A binder for this site on FadD13, a long-chain-fatty-acid–CoA ligase from actinomycetes, faced a problem of mixed chemistry. Helices, strands and loops placed aromatic and aliphatic side chains beside charged ones, so covering the nonpolar surface meant also accommodating groups that are costly to strip of water.

The target sequence was: MRIAGRIKDLVVRGGENISPREIEELLHTHPDIVDGHVIGVPDAKYGEELMAVVKLRNDAPELTIERLREYCMGRIARFKIPRYLWIVDEFPMTVTGKVRKVEMRQQALEYLRGQQ

The starting binder, a 125-residue nanobody, was: EVQLVESGGGLVQPGGSLRLSCAASRFRFILATMYWVRQAPGKGLEWVSEIGSFGNTTKYPDSVKGRFTISRDNAKNTLYLQMNSLRPEDTAVYYCAAKIPLIQGNPGPPSRDYRGQGTLVTVSS

This is the structural model for those sequences.
């Protein structure tokens, strides 16, 4: 296994290694997105799927997964376009201000199970 | 079905304190933005406090800021409202409410709002 500095942050979707950073950088170019993070969630078909977890500016119009997909199309490879979109008010943070991706993933899993 | 059950209401003198609880069941509590709202006799619903699903953000209107504190215990699926320095104008039925945001891309049901049955708080001499 090759270490590229942050191997635990990679998402493996259908055998493809996907860096959340590439997608997060694109999200930060969106005029309505204040901050965005990408996590992997378990998926029966692909092993993992991509979820964008996004905070919008206060006066932003509604952002849907369809609009996000349209924004991403042609700007990143299609298999890197997030399957899920979760709009949040705040991210879970450490006392030092770092985002807790593990906690976001755990809550996303609880949500996806509870929808069944 | 989702259940939100409030408790801790009662009669209290001005300047007194009460702690309200809201027990959630059949409900993914950790996903919800939780709220307290109140309805005074003959009036509409008034927002009283809000706490985000991760517990990092709390919000209050000026009418209760500094006197009321919202908190949550995600392990016990319980929302709290500590009410201090109570005034007669705080007399109302207090409701626990929840909003679960939609994670889009999943064909599940849309975002839902829930509200409990309420607990009466009376502040009177």
């Amino acid at each position: 296994m090759r270490i590229a500095g942050r191997i635990k942050d990679l998402v493996v979707r259908g055998g493809e290694n996907i860096s959340p950073r590439e997608i997060e950088e694109l999200l930060h170019t969106h005029p309505d997105i204040v901050d965005g993070h990408v996590i992997g969630v378990p998926d029966a078909k692909y092993g993992e799927e991509l979820m964008a977890v996004v905070k919008l500016r206060n006066d932003a119009p509604e952002l849907t997964i369809e609009r996000l997909r349209e924004y991403c199309m042609g700007r990143i490879a299609r298999f890197k376009i997030p399957r899920y979109l979760w709009i949040v008010d705040e991210f879970p943070m450490t006392v030092t201000g770092k985002v807790r991706k593990v906690e976001m993933r755990q809550q996303a899993l609880e949500y996806l199970r509870g929808q069944q | 079905e989702v259940q939100l059950v409030e408790s801790g209401g009662g009669l209290v003198q001005p300047g007194g304190s009460l702690r309200l609880s809201c027990a959630a069941s059949r409900f993914r509590f950790i996903l919800a933005t939780m709220y307290w709202v109140r309805q005074a006799p003959g009036k509409g619903l008034e927002w009283v406090s809000e706490i985000g699903s991760f517990g990092n953000t709390t919000k209050y209107p000026d009418s209760v800021k500094g006197r009321f504190t919202i908190s949550r215990d995600n392990a016990k699926n319980t929302l709290y409202l500590q009410m201090n320095s109570l005034r007669p104008e705080d007399t109302a039925v207090y409701y626990c409410a929840a909003k679960i945001p939609l994670i889009q891309g999943n064909p599940g049901p849309p975002s839902r709002d829930y509200r409990g049955q309420g607990t009466l708080v009376t502040v009177s001499s």

All structures and changes in binding described here were computational predictions, not experimental observations. Residues were numbered sequentially along each chain, without an antibody convention. Each trial made one replacement in a binding loop (CDR1, CDR2 or CDR3) of the working design, the best variant up to that point.

## Trial 1: Gln104Ile

The binder's Gln104, in CDR3, hydrogen-bonded to the backbone of target Leu63 and Ile65, lay against Thr64, Ile65 and Leu85, and paired backbones with Leu85. The prediction flagged Gln104Ile as a possible affinity loss. No reliable pose emerged, perhaps because isoleucine lacked the amide needed to satisfy the target's backbone.

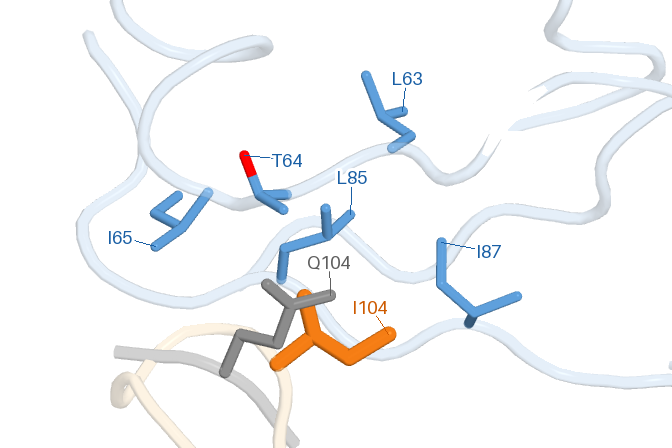
Gln104Ile is shown near target Leu63, Ile65 and Leu85, with the old side chain gray, the new one orange and target residues blue. Throughout, dashed lines are the polar contacts of just the one model drawn; the text counts only contacts that most of the models share.

## Trial 2: Ile103Met

Ile103, in CDR3, rested on target Met51, Trp86 and Tyr111, with a backbone hydrogen bond to Tyr111. In silico, Ile103Met was expected to lower affinity. The binder could not be placed confidently; a longer, flexible chain may have fitted this nonpolar patch poorly.

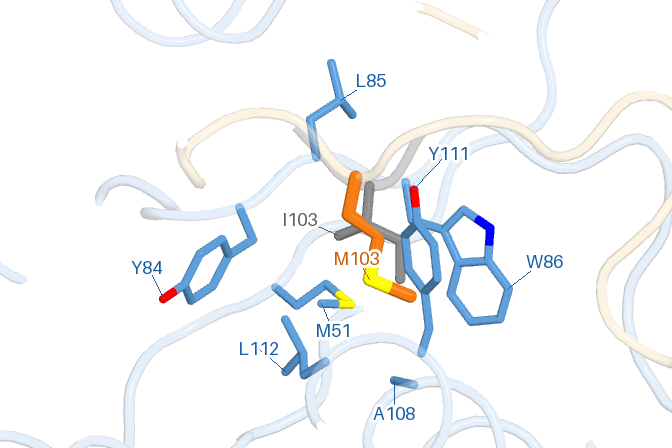
Ile103Met is shown with target Met51, Trp86 and Tyr111.

## Trial 3: Leu102Met

Leu102, in CDR3, only grazed target Leu85 and Tyr111. Predicted binding of the Leu102Met variant was on par with that of the working design. Methionine merely brushed Tyr111, suggesting that neither side chain contributed much.

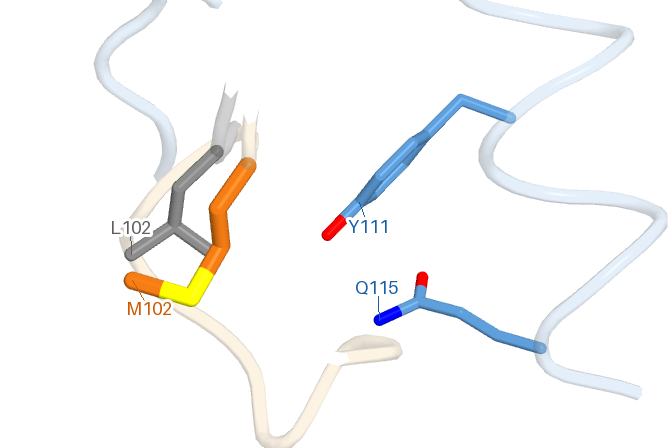
Leu102Met appears beside target Tyr111 and Gln115.

## Trial 4: Arg28Phe

Arg28, in CDR1, formed a salt bridge with target Glu110. Against the working design, the computed outcome for Arg28Phe was a wash. Phenylalanine lay on Tyr111 and Gly114, binder Leu31 replaced Phe54 against target Trp86, and binder Thr33 gained a hydrogen bond to Asp89. These contacts may have offset the lost ion pair.

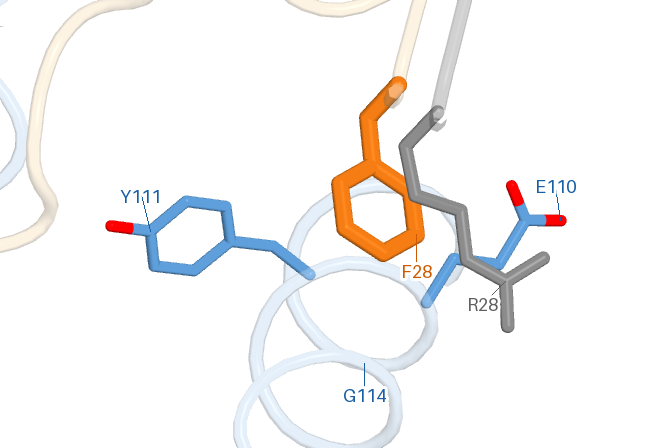
Arg28Phe is shown with target Glu110, Tyr111 and Gly114.

## Trial 5: Ile103Ser

Ile103Ser put a small polar residue where isoleucine had met target Met51, Trp86 and Tyr111. In a word, the prediction was neutral. The pose shifted, leaving serine just within reach of Glu62.

Binder Arg28, Ile30 and Thr33 gained contacts with target Gly114, Trp86 and Asp89, respectively, while Leu31 left Gln107 and Phe54 left Glu103. Binder Glu50 also escaped the like charge of Asp89. The rearrangement probably compensated for the missing isoleucine.

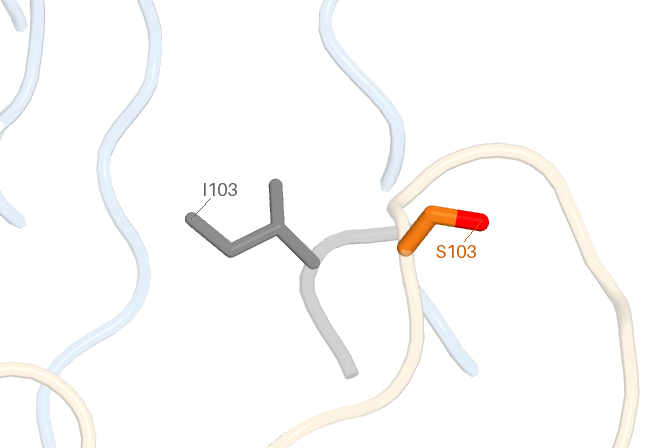
Ile103Ser is shown with the old binder laid onto the new pose and no target residue close enough to draw.

## Trial 6: Asn56Pro

Asn56, in CDR2, hydrogen-bonded to the backbone of target Phe91. The modelled outcome of Asn56Pro for target engagement was a loss. There was no dependable pose, but proline, which donates no hydrogen bond and restricts the backbone, may have distorted the loop.

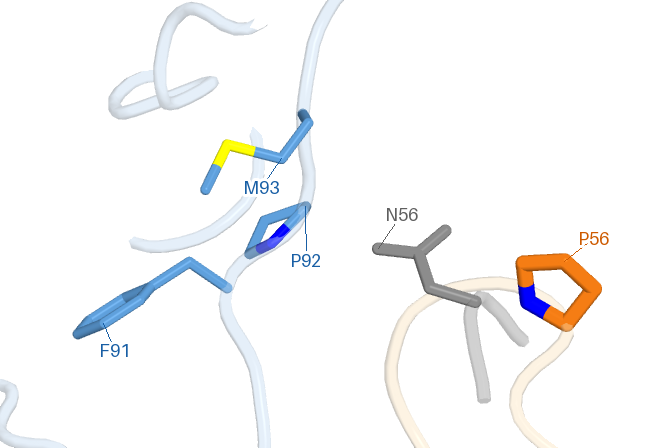
Asn56Pro appears near target Phe91, Pro92 and Met93.

## Trial 7: Thr57Lys

Thr57, in CDR2, sat against target Glu90. The prediction flagged Thr57Lys as possibly making no difference to affinity. Lysine kept that contact without forming a salt bridge, so a nearby opposite charge was apparently not enough.

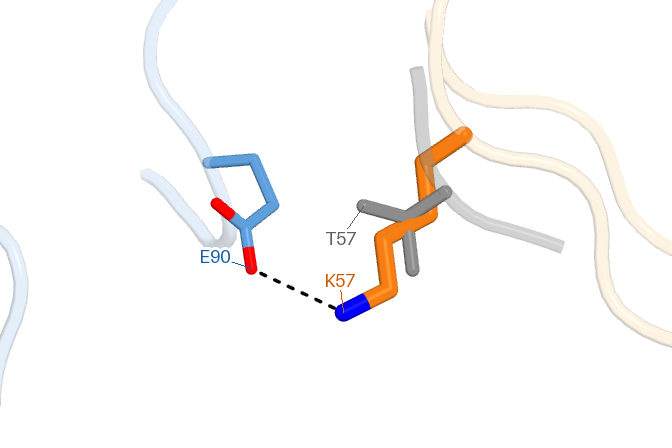
Thr57Lys is shown beside target Glu90.

## Trial 8: Asn56Ser

Asn56Ser shortened the CDR2 side chain that had bonded to the backbone of target Phe91. In silico, it was not expected to alter affinity. Serine leaned on Glu90 and made a backbone hydrogen bond to it, plausibly an even exchange.

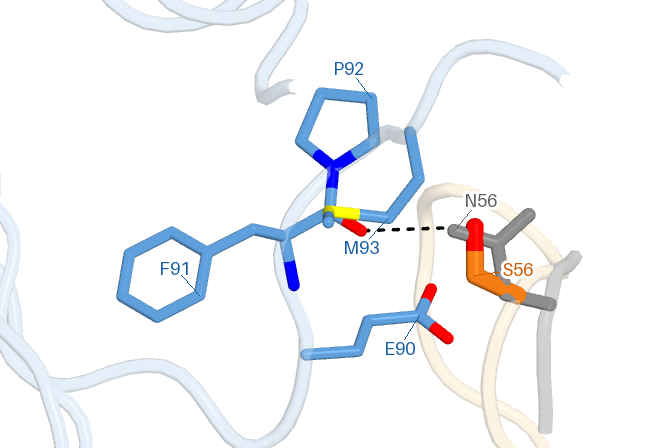
Asn56Ser is shown with target Glu90, Phe91 and Pro92.

## Trial 9: Gln104Trp

Gln104Trp replaced the CDR3 glutamine that had engaged target Leu63, Thr64, Ile65 and Leu85. This variant's predicted binding was weaker than that of the working design, and its placement was uncertain. Together with the isoleucine result, this suggested a need for a slender, hydrogen-bonding side chain.

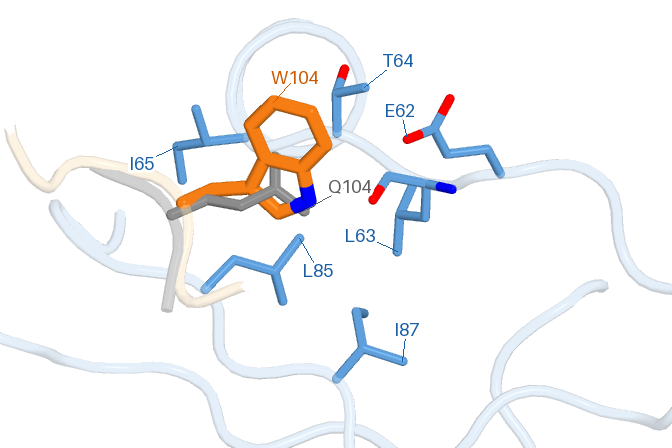
Gln104Trp appears among target Leu63, Thr64, Ile65 and Leu85.

## Trial 10: Pro101Asp

Pro101, in CDR3, lightly touched target Trp86, Ile87 and Tyr111. Relative to the working design, the computed binding outcome for Pro101Asp was a loss. No trustworthy pose resulted, though a carboxylate would probably have been costly to bury beside these largely nonpolar residues.

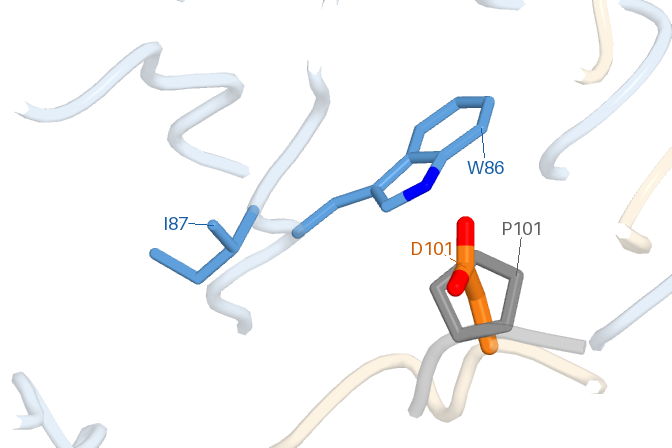
Pro101Asp is shown near target Trp86 and Ile87.

## Trial 11: Thr33Arg

Thr33, in CDR1, made marginal contact with target Asp89. One word summed up the prediction for Thr33Arg: neutral. Arginine likewise only skimmed Asp89, apparently without the geometry for an ion pair. The working design remained the starting sequence.

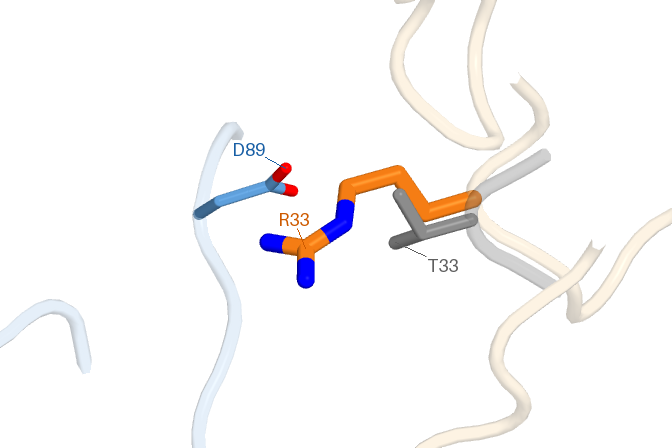
Thr33Arg appears beside target Asp89.

## Trial 12: Pro101Ala

Pro101Ala removed the CDR3 ring that had brushed target Trp86, Ile87 and Tyr111. The predicted outcome for engagement was an improvement, and the replacement was carried forward.

Alanine itself only grazed Ile87. However, binder Arg28 and Thr33 gained hydrogen bonds to target Gln107 and Asp89, respectively, and binder Leu31 reached Trp86. Binder Glu50 no longer lay near Asp89, while Leu31 and Phe54 lost contact with Gln107. The benefit was probably indirect, with a small residue letting the surrounding loops settle differently.

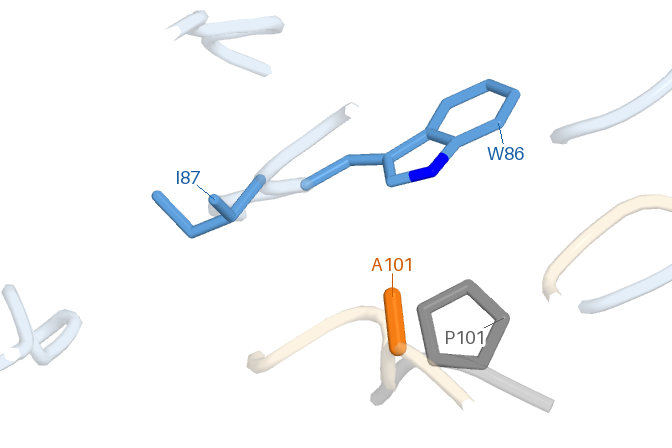
Pro101Ala is shown with target Trp86 and Ile87.

## Trial 13: Phe54Gln

In the new working design, Phe54 of CDR2 lay against target Glu90, Phe91 and Pro92, with a backbone hydrogen bond to Glu90. The prediction flagged Phe54Gln as a possible affinity gain, and it was kept.

Glutamine retained all these contacts except Phe91. Binder Thr57 took over from Asn56 against Glu90, Ile103 regained its backbone bond to Tyr111, and Pro110 reached target Glu62, although Arg28 lost its bond to Gln107. A flexible chain may have suited this acidic target loop better than a bulky ring.

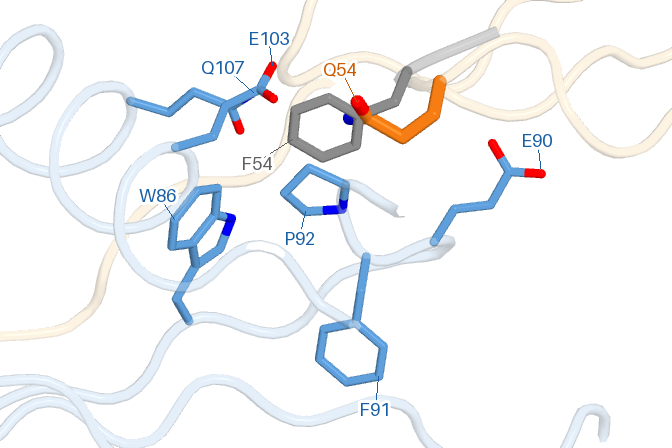
Phe54Gln appears near target Glu90, Phe91 and Pro92.

## Trial 14: Gln54Met

The binder's Gln54 touched target Glu90 and Pro92 and made a backbone hydrogen bond to Glu90. In silico, Gln54Met was expected to raise affinity, and it entered the working design. The contacts were unchanged and did not explain the gain. Methionine, similarly flexible but less polar, may have been easier to bury beside Pro92.

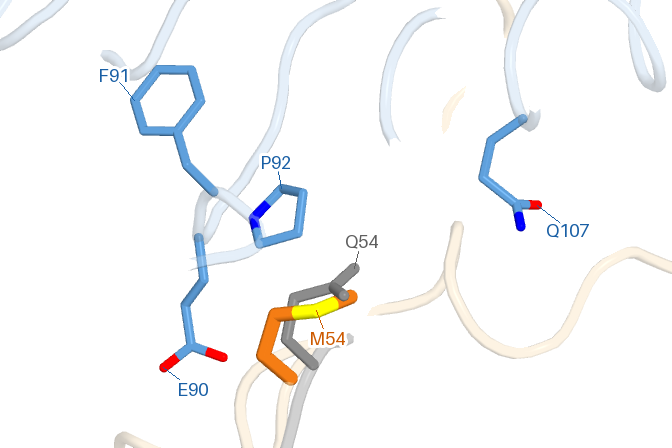
Gln54Met is shown with target Glu90, Phe91 and Pro92.

## Trial 15: Ala101Val

Ala101, in CDR3, now made glancing contact with target Trp86, Ile87 and Tyr111. Predicted binding of the Ala101Val variant was far weaker than that of the working design, so alanine stayed. Valine pressed against Ile87, and binder Arg28 gained contact with Tyr111. Added contacts did not explain so large a loss; the branched side chain may have strained the loop.

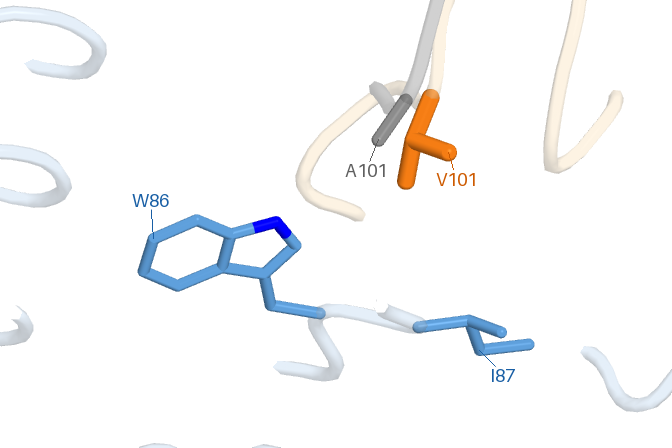
Ala101Val appears beside target Trp86 and Ile87.

## Trial 16: Leu31Met

Leu31, in CDR1, rested on target Trp86 and Tyr111. Compared with the working design, the computed binding outcome for Leu31Met was a gain, and it was retained. Methionine touched the same residues, leaving the cause unclear, although its pliable, sulfur-containing chain may have fitted the aromatic rings better.

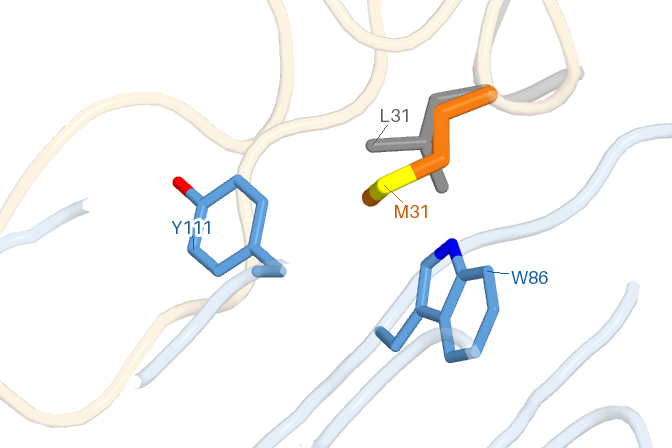
Leu31Met is shown with target Trp86 and Tyr111.

## What the site favored

The best design of the series carried Leu31Met, Phe54Met and Pro101Ala. Its interface was modelled with confidence, and its predicted binding was far better than that of the start.

Its sequence was: EVQLVESGGGLVQPGGSLRLSCAASRFRFIMATMYWVRQAPGKGLEWVSEIGSMGNTTKYPDSVKGRFTISRDNAKNTLYLQMNSLRPEDTAVYYCAAKIALIQGNPGPPSRDYRGQGTLVTVSS

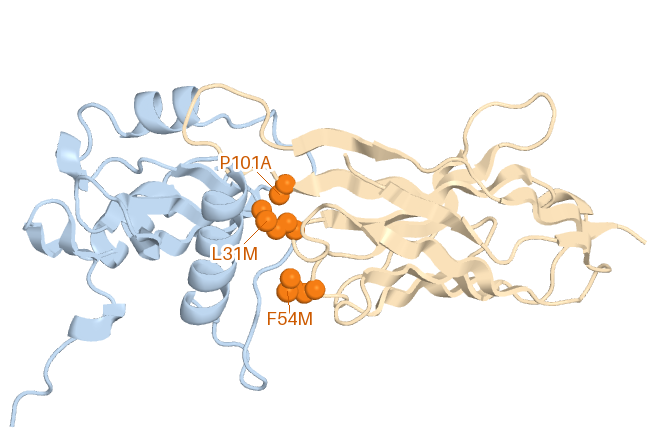
The final complex is shown with the target pale blue, the binder pale orange, and the side chains from Leu31Met, Phe54Met and Pro101Ala as orange spheres.

In CDR3, the predictions favored a small, uncharged alanine at 101 and a glutamine at 104 to bond with the target's backbone at Ile65. Binder Ile103 covered the nonpolar patch around Met51, Trp86 and Tyr111, although serine was tolerated in a shifted pose. Flexible, nonpolar methionine was preferred at 31, against target Trp86 and Tyr111, and at 54, against Glu90 and Pro92. Polar contacts completed the modelled interface: binder Arg28 paired with Glu110, Thr33 and Ser53 bonded to Asp89, and residues 53 to 57 made backbone hydrogen bonds with Glu90.

The predictions disfavored isoleucine or tryptophan at binder position 104, methionine at 103, proline at 56, and aspartate or especially valine at 101. Positive charge at 33 or 57 brought no expected gain, despite the acidic residues nearby.